Scientist: What is the target?

Colleague: It is archaeal S8, a protein of the 30S ribosomal subunit. The site spans a loop, a neighbouring helix and nearby strands.

Scientist: Here are the sequences, each numbered sequentially rather than by an antibody scheme.

Target: MVQIDIISNMMSAIRNAEAVRKREVIIYPSSKFAIQILKLLKQEGYIEDFQVINDGRGNKLRILLNGSINDCKAIKPRFPVSRDSIHEYVRQYLPSREIGILIISTSKGIKTHKECIEENIGGVLVAYVY

Starting nanobody: EVQLVESGGGLVQPGGSLRLSCAASGSTSSINIMAWYRQAPGKGRELVAGIFRDGSIYYADSVKGRFTISRDNAKNTLYLQMNSLRPEDTAVYYCAFLKFLGRGGEIEVYWGQGTLVTVSS

Structure prediction before any mutation:
Amino acid sequence: MVQIDIISNMMSAIRNAEAVRKREVIIYPSSKFAIQILKLLKQEGYIEDFQVINDGRGNKLRILLNGSINDCKAIKPRFPVSRDSIHEYVRQYLPSREIGILIISTSKGIKTHKECIEENIGGVLVAYVY
Amino acid sequence: EVQLVESGGGLVQPGGSLRLSCAASGSTSSINIMAWYRQAPGKGRELVAGIFRDGSIYYADSVKGRFTISRDNAKNTLYLQMNSLRPEDTAVYYCAFLKFLGRGGEIEVYWGQGTLVTVSS
Repeated sequence: MVQIDIISNMMSAIRNAEAVRKREVIIYPSSKFAIQILKLLKQEGYIEDFQVINDGRGNKLRILLNGSINDCKAIKPRFPVSRDSIHEYVRQYLPSREIGILIISTSKGIKTHKECIEENIGGVLVAYVY
Repeated sequence: EVQLVESGGGLVQPGGSLRLSCAASGSTSSINIMAWYRQAPGKGRELVAGIFRDGSIYYADSVKGRFTISRDNAKNTLYLQMNSLRPEDTAVYYCAFLKFLGRGGEIEVYWGQGTLVTVSS
């Protein structure tokens, strides 16, 4: 049975929409985890905004794009990163130390790699965006 | 190529203990992370615990203090000691060995077939 991976589908949909310069993408279904990631992407300037659309079946997410994403991908399977190993994954996934973000799920919420380094905390690597 | 065989699952009462084993065959010298995942009915697969190559360890918050991950390099075996089990720990548990392919975030993952743990009140 194929499992629905909401985060992987969302990141792929965003990547595909940005590649053809679409101004929006709609994903289904929504989740609390997806919403937290979208809040982070808006905060970091990678998307313009997002909206939750109530449709009675599990809600849709409308994501407003601004052309700021060159690439993004959910990392599967998710795996742990220590506070000491984060730099290794920045080098592996991002084009430079100063460009892009790793999205990390921590006990204190969804954070960027820079926030994790500053707070000296590890977590679970979820995705990259640049 | 690595093949993984899990064992140790079963039916246990709440508060009980189980020890899961994951026997690996093949070369594991290139493996970056050895981990346990679990999947409850109708839910996605979730990370439970992992050991990095350097020996550091990660636990999900839901299992911290109750589960212990360990490995025996001589036997090429990964373990998960599960204590104080709860009904919400009921899941199929999967062993996974993760190899980084060195570019673009590509990962090769070796999965076992899973072992069922049922915690029944």

How do they meet?

Colleague: The structures and binding changes we discuss are all computed, not observed. The target's Pro77, Phe79, Pro80 and Val124 offer a nonpolar surface, which the nanobody covers with its CDR loops and framework residues such as Tyr37, Leu47 and Trp111. This design is the current lead.

Scientist: What happens with L98K/G104Y/G105T, all in CDR3?

Colleague: The modelled interface deteriorates, and the candidate has no reliable pose, so any explanation is tentative. The binder's Leu98 rests on the target's Phe79, where lysine may bury a charge. The glycines only graze the target around Gln92, but replacing them could restrict the loop.

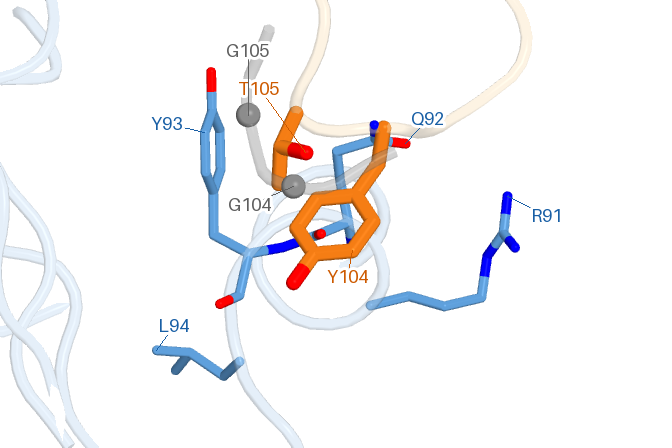
G104Y/G105T is overlaid on the earlier pose near target Gln92 and Tyr93, with old side chains gray, new ones orange and target residues blue. These views use one predicted model apiece and draw its polar contacts as dashes; a bond that most other predictions lack is treated as absent in the text.

Scientist: And F52H/L98E/F100Y, across CDR2 and CDR3?

Colleague: This also gives a poorer modelled interface, with no dependable placement. In the current lead, Phe52 covers the target's Pro80 and Val81, while Leu98 and Phe100 meet its Phe79. Each substitution adds polarity, which plausibly suits that surface badly.

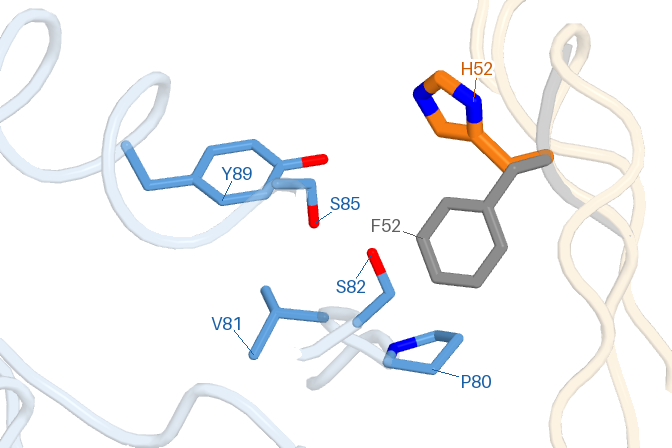
F52H is overlaid on the earlier pose beside target Pro80 and Val81.

Scientist: What about F52Q/Y58G in CDR2?

Colleague: The modelled interface deteriorates, and the binder's position becomes uncertain. Both original rings lie against the target's Pro80, with Tyr58 also reaching its Val124. Glutamine and glycine would offer much less nonpolar cover.

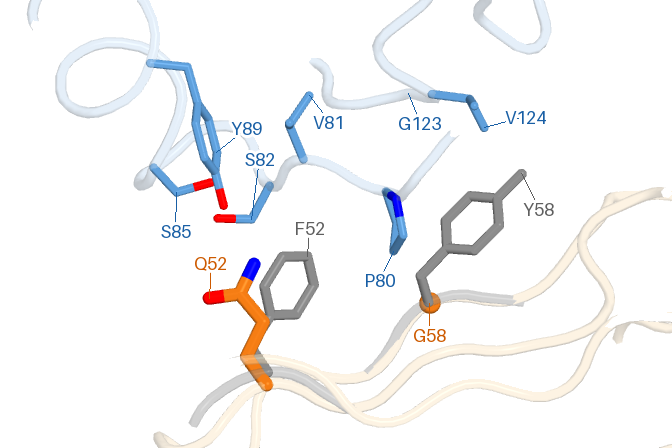
F52Q/Y58G is overlaid on the earlier pose near target Pro80, Val81 and Val124.

Scientist: How does I33L/Y58N fare?

Colleague: It worsens the modelled interface and leaves the docking unresolved. Ile33, in CDR1, touches the target's Phe79 and Pro80. Leucine keeps its greasiness but changes its shape, while asparagine lacks Tyr58's broad face. Either could matter.

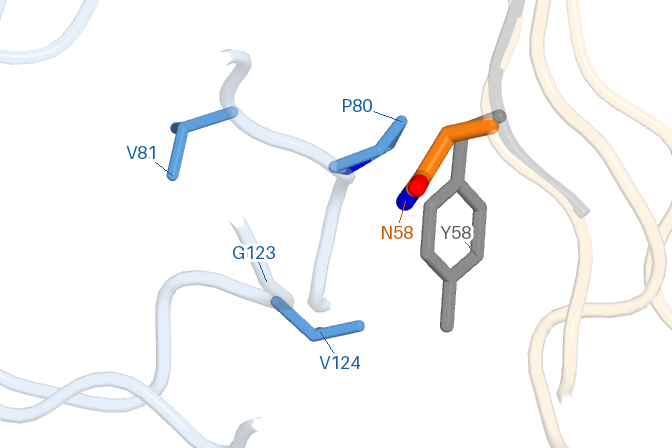
Y58N is overlaid on the earlier pose beside target Pro80 and Val124.

Scientist: Suppose we take Y58F/G105I/V109I.

Colleague: The modelled interface deteriorates, without a trustworthy pose. Position 58 keeps its ring and loses only the hydroxyl. In CDR3, isoleucine adds bulk at Gly105 and at Val109, which sits on the target's Pro77. Crowding is possible, but the causes cannot be separated.

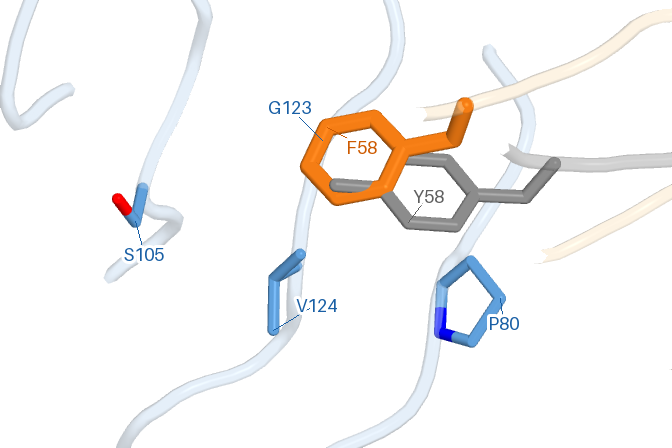
Y58F is shown with target Pro80 and Val124.

Scientist: What does M34K/Y58H do?

Colleague: The predicted interface is worse, and no clear arrangement emerges. Met34, in CDR1, has no lasting target contact. That position usually points into a nanobody's core, which lysine could disturb. Histidine also offers the target's Pro80 and Val124 a smaller, more polar ring.

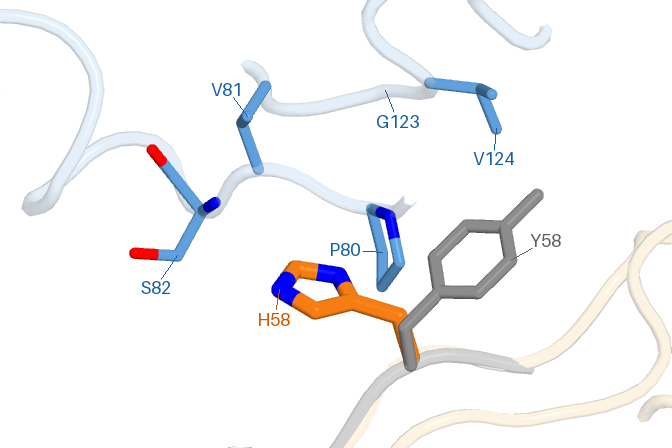
Y58H is overlaid on the earlier pose near target Pro80 and Val124.

Scientist: And I33V/F100M/I107V?

Colleague: The modelled interface deteriorates here too, with the pose in doubt. All the original residues touch the target's Phe79, Ile33 from CDR1 and the others from CDR3. Their replacements remain nonpolar, so hydrophobicity alone seems insufficient.

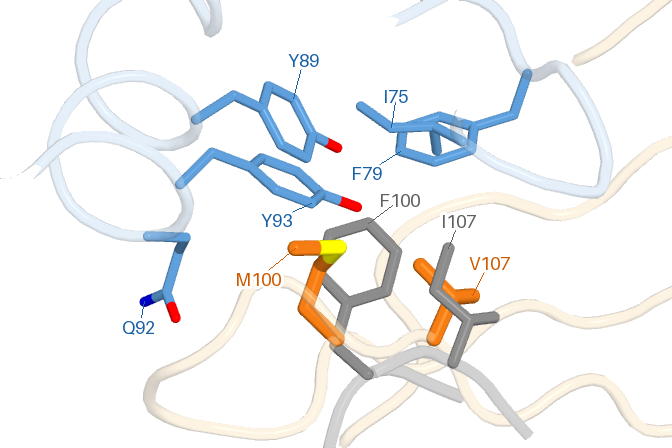
F100M/I107V is shown near target Phe79, Tyr89 and Tyr93.

Scientist: What comes of F100L/G102D/R103K in CDR3?

Colleague: A poorer modelled interface, with no convincing pose. The binder's Phe100 lies against the target's Phe79 and Tyr89, while Gly102 and Arg103 brush its Gln92. Aspartate adds charge and limits backbone freedom, which might matter as much as losing the ring.

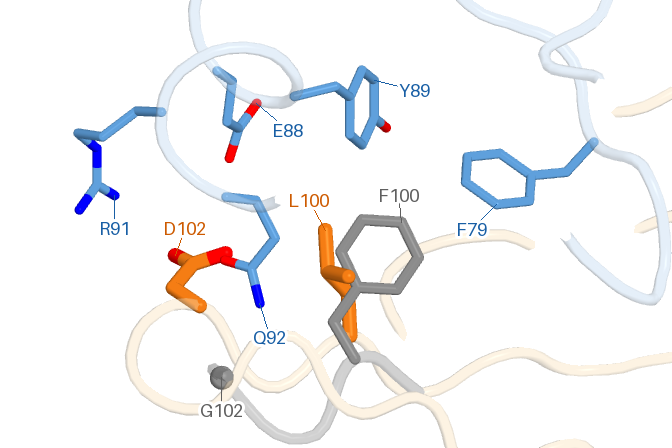
F100L/G102D is overlaid on the earlier pose near target Phe79, Tyr89 and Gln92.

Scientist: How about F100I/V109I?

Colleague: The modelled interface deteriorates and the binder cannot be placed with confidence. These modest substitutions face the target's Phe79 and Tyr89, and its Pro77, respectively. V109I has now appeared in two poorer candidates, though never alone. The starting design remains the current lead.

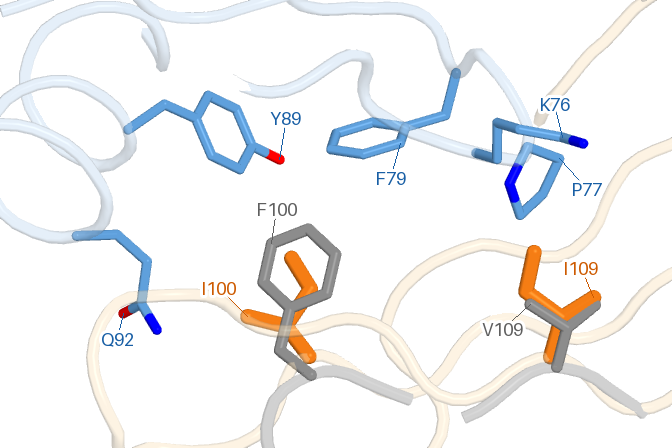
F100I/V109I is overlaid on the earlier pose near target Pro77, Phe79 and Tyr89.

Scientist: What about S56G/F100P/I107Q?

Colleague: The modelled interface improves, and this becomes the current lead. Pro100 retains contact with the target's Phe79 and Tyr89, so an aromatic ring is not required there. Gln107 still lies against Phe79, and position 56, in CDR2, makes no steady contact before or after. Proline may help shape CDR3, but these unchanged contacts do not explain the gain.

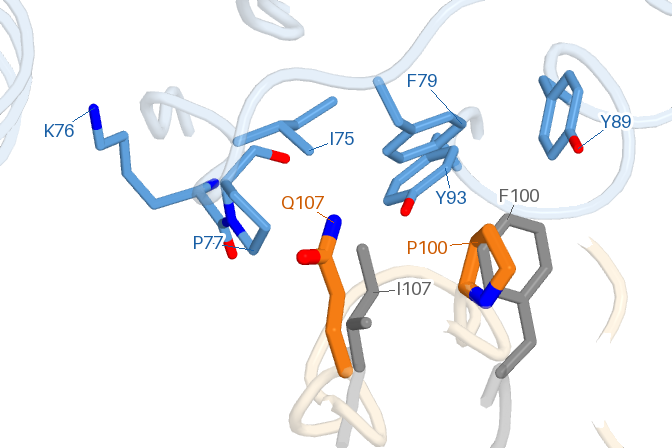
F100P/I107Q is shown with target Phe79, Tyr89 and Tyr93.

Scientist: On that background, what does F52L/G104R do?

Colleague: It improves the modelled interface greatly, and both substitutions are carried forward. Leu52 meets the target's Pro80, Val81 and Ser82, as phenylalanine does, and the binder's Asp54 gains a hydrogen bond to Ser82. Position 104 goes from grazing the target's Tyr128 to no steady contact. A smaller nonpolar residue at 52 may let CDR2 settle closer, although neither substitution is isolated.

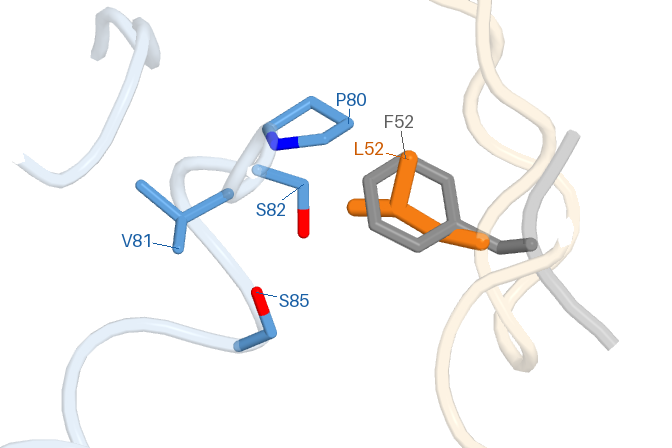
F52L is shown beside target Pro80, Val81 and Ser82.

Scientist: What is the result of I33Q/D54N?

Colleague: The modelled interface deteriorates sharply. Asn54 keeps the bond to the target's Ser82 and removes a negative charge near its Asp84, which looks helpful. Gln33 keeps Phe79 and hydrogen-bonds to Tyr89, but loses Pro80. The binder's Pro100 also loses Tyr89, while its Ala35 and Arg53 gain packing. I infer that the new contacts do not repay the disruption around position 33.

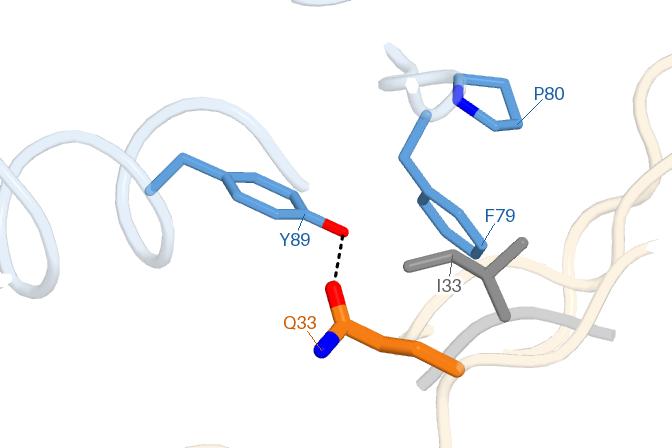
I33Q is shown with target Phe79, Pro80 and Tyr89.

Scientist: And G102V/R103Q/V109Q in CDR3?

Colleague: Those make the modelled interface much worse. In the current lead, Arg103 forms a backbone hydrogen bond with the target's Gln92 and lies against its Tyr93, Tyr128 and Tyr130. Gln103 holds none of these, and Val102 only skims Gln92. Gln109 loses valine's packing on Pro77, and the binder's Leu98 leaves Phe79. The loop seems to loosen in several places.

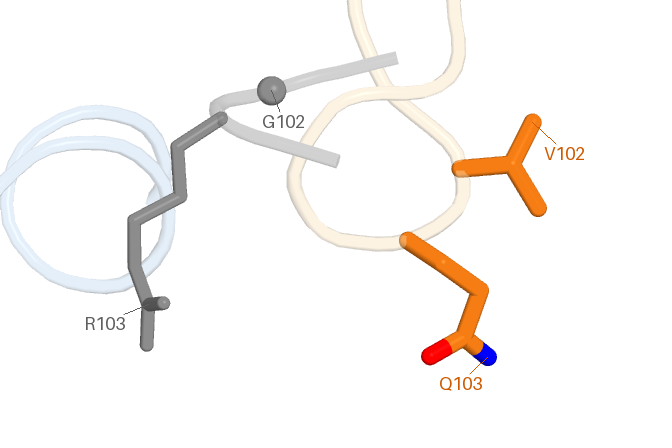
G102V/R103Q is shown with the old binder laid onto the new pose and no target residue close enough to draw.

Scientist: What happens with G56S/P100V?

Colleague: The modelled interface improves, making this the current lead. The restored Ser56 lightly touches the target's Ser82, and Val100 keeps Phe79 and Tyr89. The binder's Leu101 now packs against the target's Glu88 and Tyr89, and its Gly102 backbone bonds to Gln92. Valine stays compact while relaxing proline's backbone constraint, which may seat the loop better along the helix.

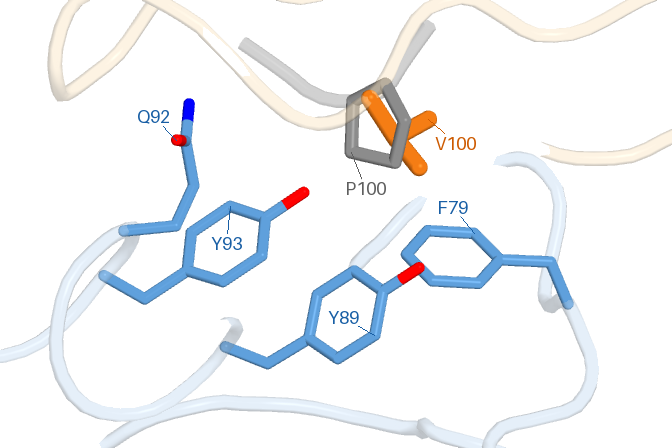
P100V is shown near target Phe79, Tyr89 and Gln92.

Scientist: How does N32P/L98I/L101V compare?

Colleague: With these, the modelled interface deteriorates. In CDR1, Pro32 loses asparagine's faint touch on the target's Tyr89. Ile98 adds Pro77 to its Phe79 contact, the binder's Arg53 forms a salt bridge with Glu88, and Val100 reaches Gln92 and Tyr93. However, Val101 loses leucine's hold on the helix, and the backbones of Arg103 and Glu106 release Gln92. Those losses probably outweigh the gains.

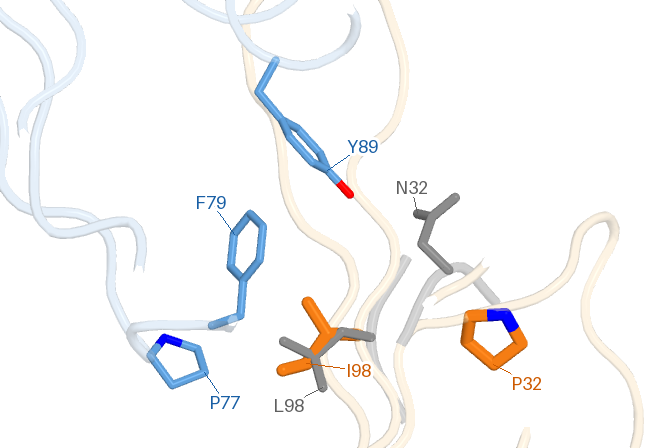
N32P/L98I is shown with target Pro77, Phe79 and Tyr89.

Scientist: And Y58M/E106Y?

Colleague: The modelled interface suffers a large deterioration. Tyr106, in CDR3, preserves the backbone bond to the target's Gln92. Met58 keeps Pro80 but trades Val124 for Gly123, and the binder's Leu47 loses Phe79. A flexible chain may brace this patch less well than tyrosine, though E106Y could contribute.

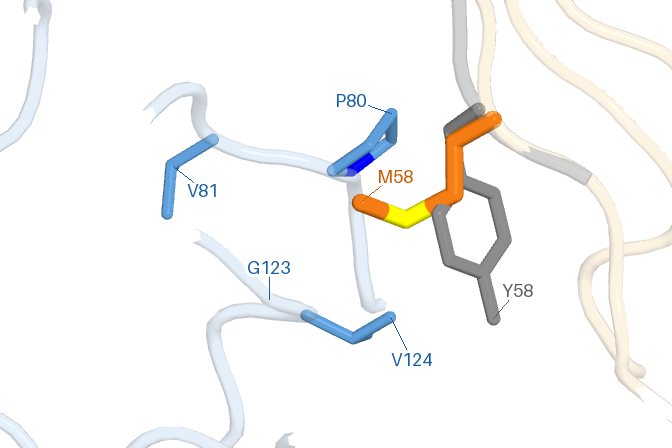
Y58M is shown beside target Pro80, Gly123 and Val124.

Scientist: Which design is best overall?

Colleague: The one carrying F52L/F100V/G104R/I107Q relative to the start. Its modelled interface is greatly improved and confidently predicted. In this complex, Arg104 hydrogen-bonds to the backbone of the target's Leu94, and Gln107 to its Lys76 backbone and Tyr93.

Final nanobody: EVQLVESGGGLVQPGGSLRLSCAASGSTSSINIMAWYRQAPGKGRELVAGILRDGSIYYADSVKGRFTISRDNAKNTLYLQMNSLRPEDTAVYYCAFLKVLGRRGEQEVYWGQGTLVTVSS

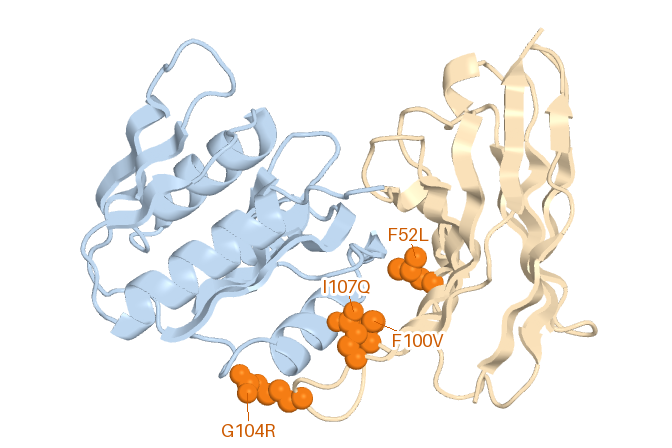
The final complex shows the target in pale blue and the binder in pale orange, with side chains differing from the start as orange spheres.

Scientist: So what does this target want from a binder?

Colleague: The predictions favor nonpolar cover over its Pro77, Phe79, Pro80 and Val124. On the binder, that means Ile33, Leu47, Tyr58, Leu98, Val109 and Trp111, with compact Leu52 and Val100. Polar contacts surround this patch: Tyr37 to the target's Arg78 backbone, Gln39 to its Gln3, Asp54 to its Ser82, and the bonds from Arg104 and Gln107. Along the target's helix, they favor Leu101's reach and a CDR3 backbone that bonds to Gln92 through Gly102, Arg103 and Glu106.

They disfavor charged or polar replacements at 33, 52, 98 and 109, and giving up helix contacts for new ones elsewhere. Every candidate replacing Tyr58 also fares worse. Since substitutions always come in groups, each of these preferences remains an inference.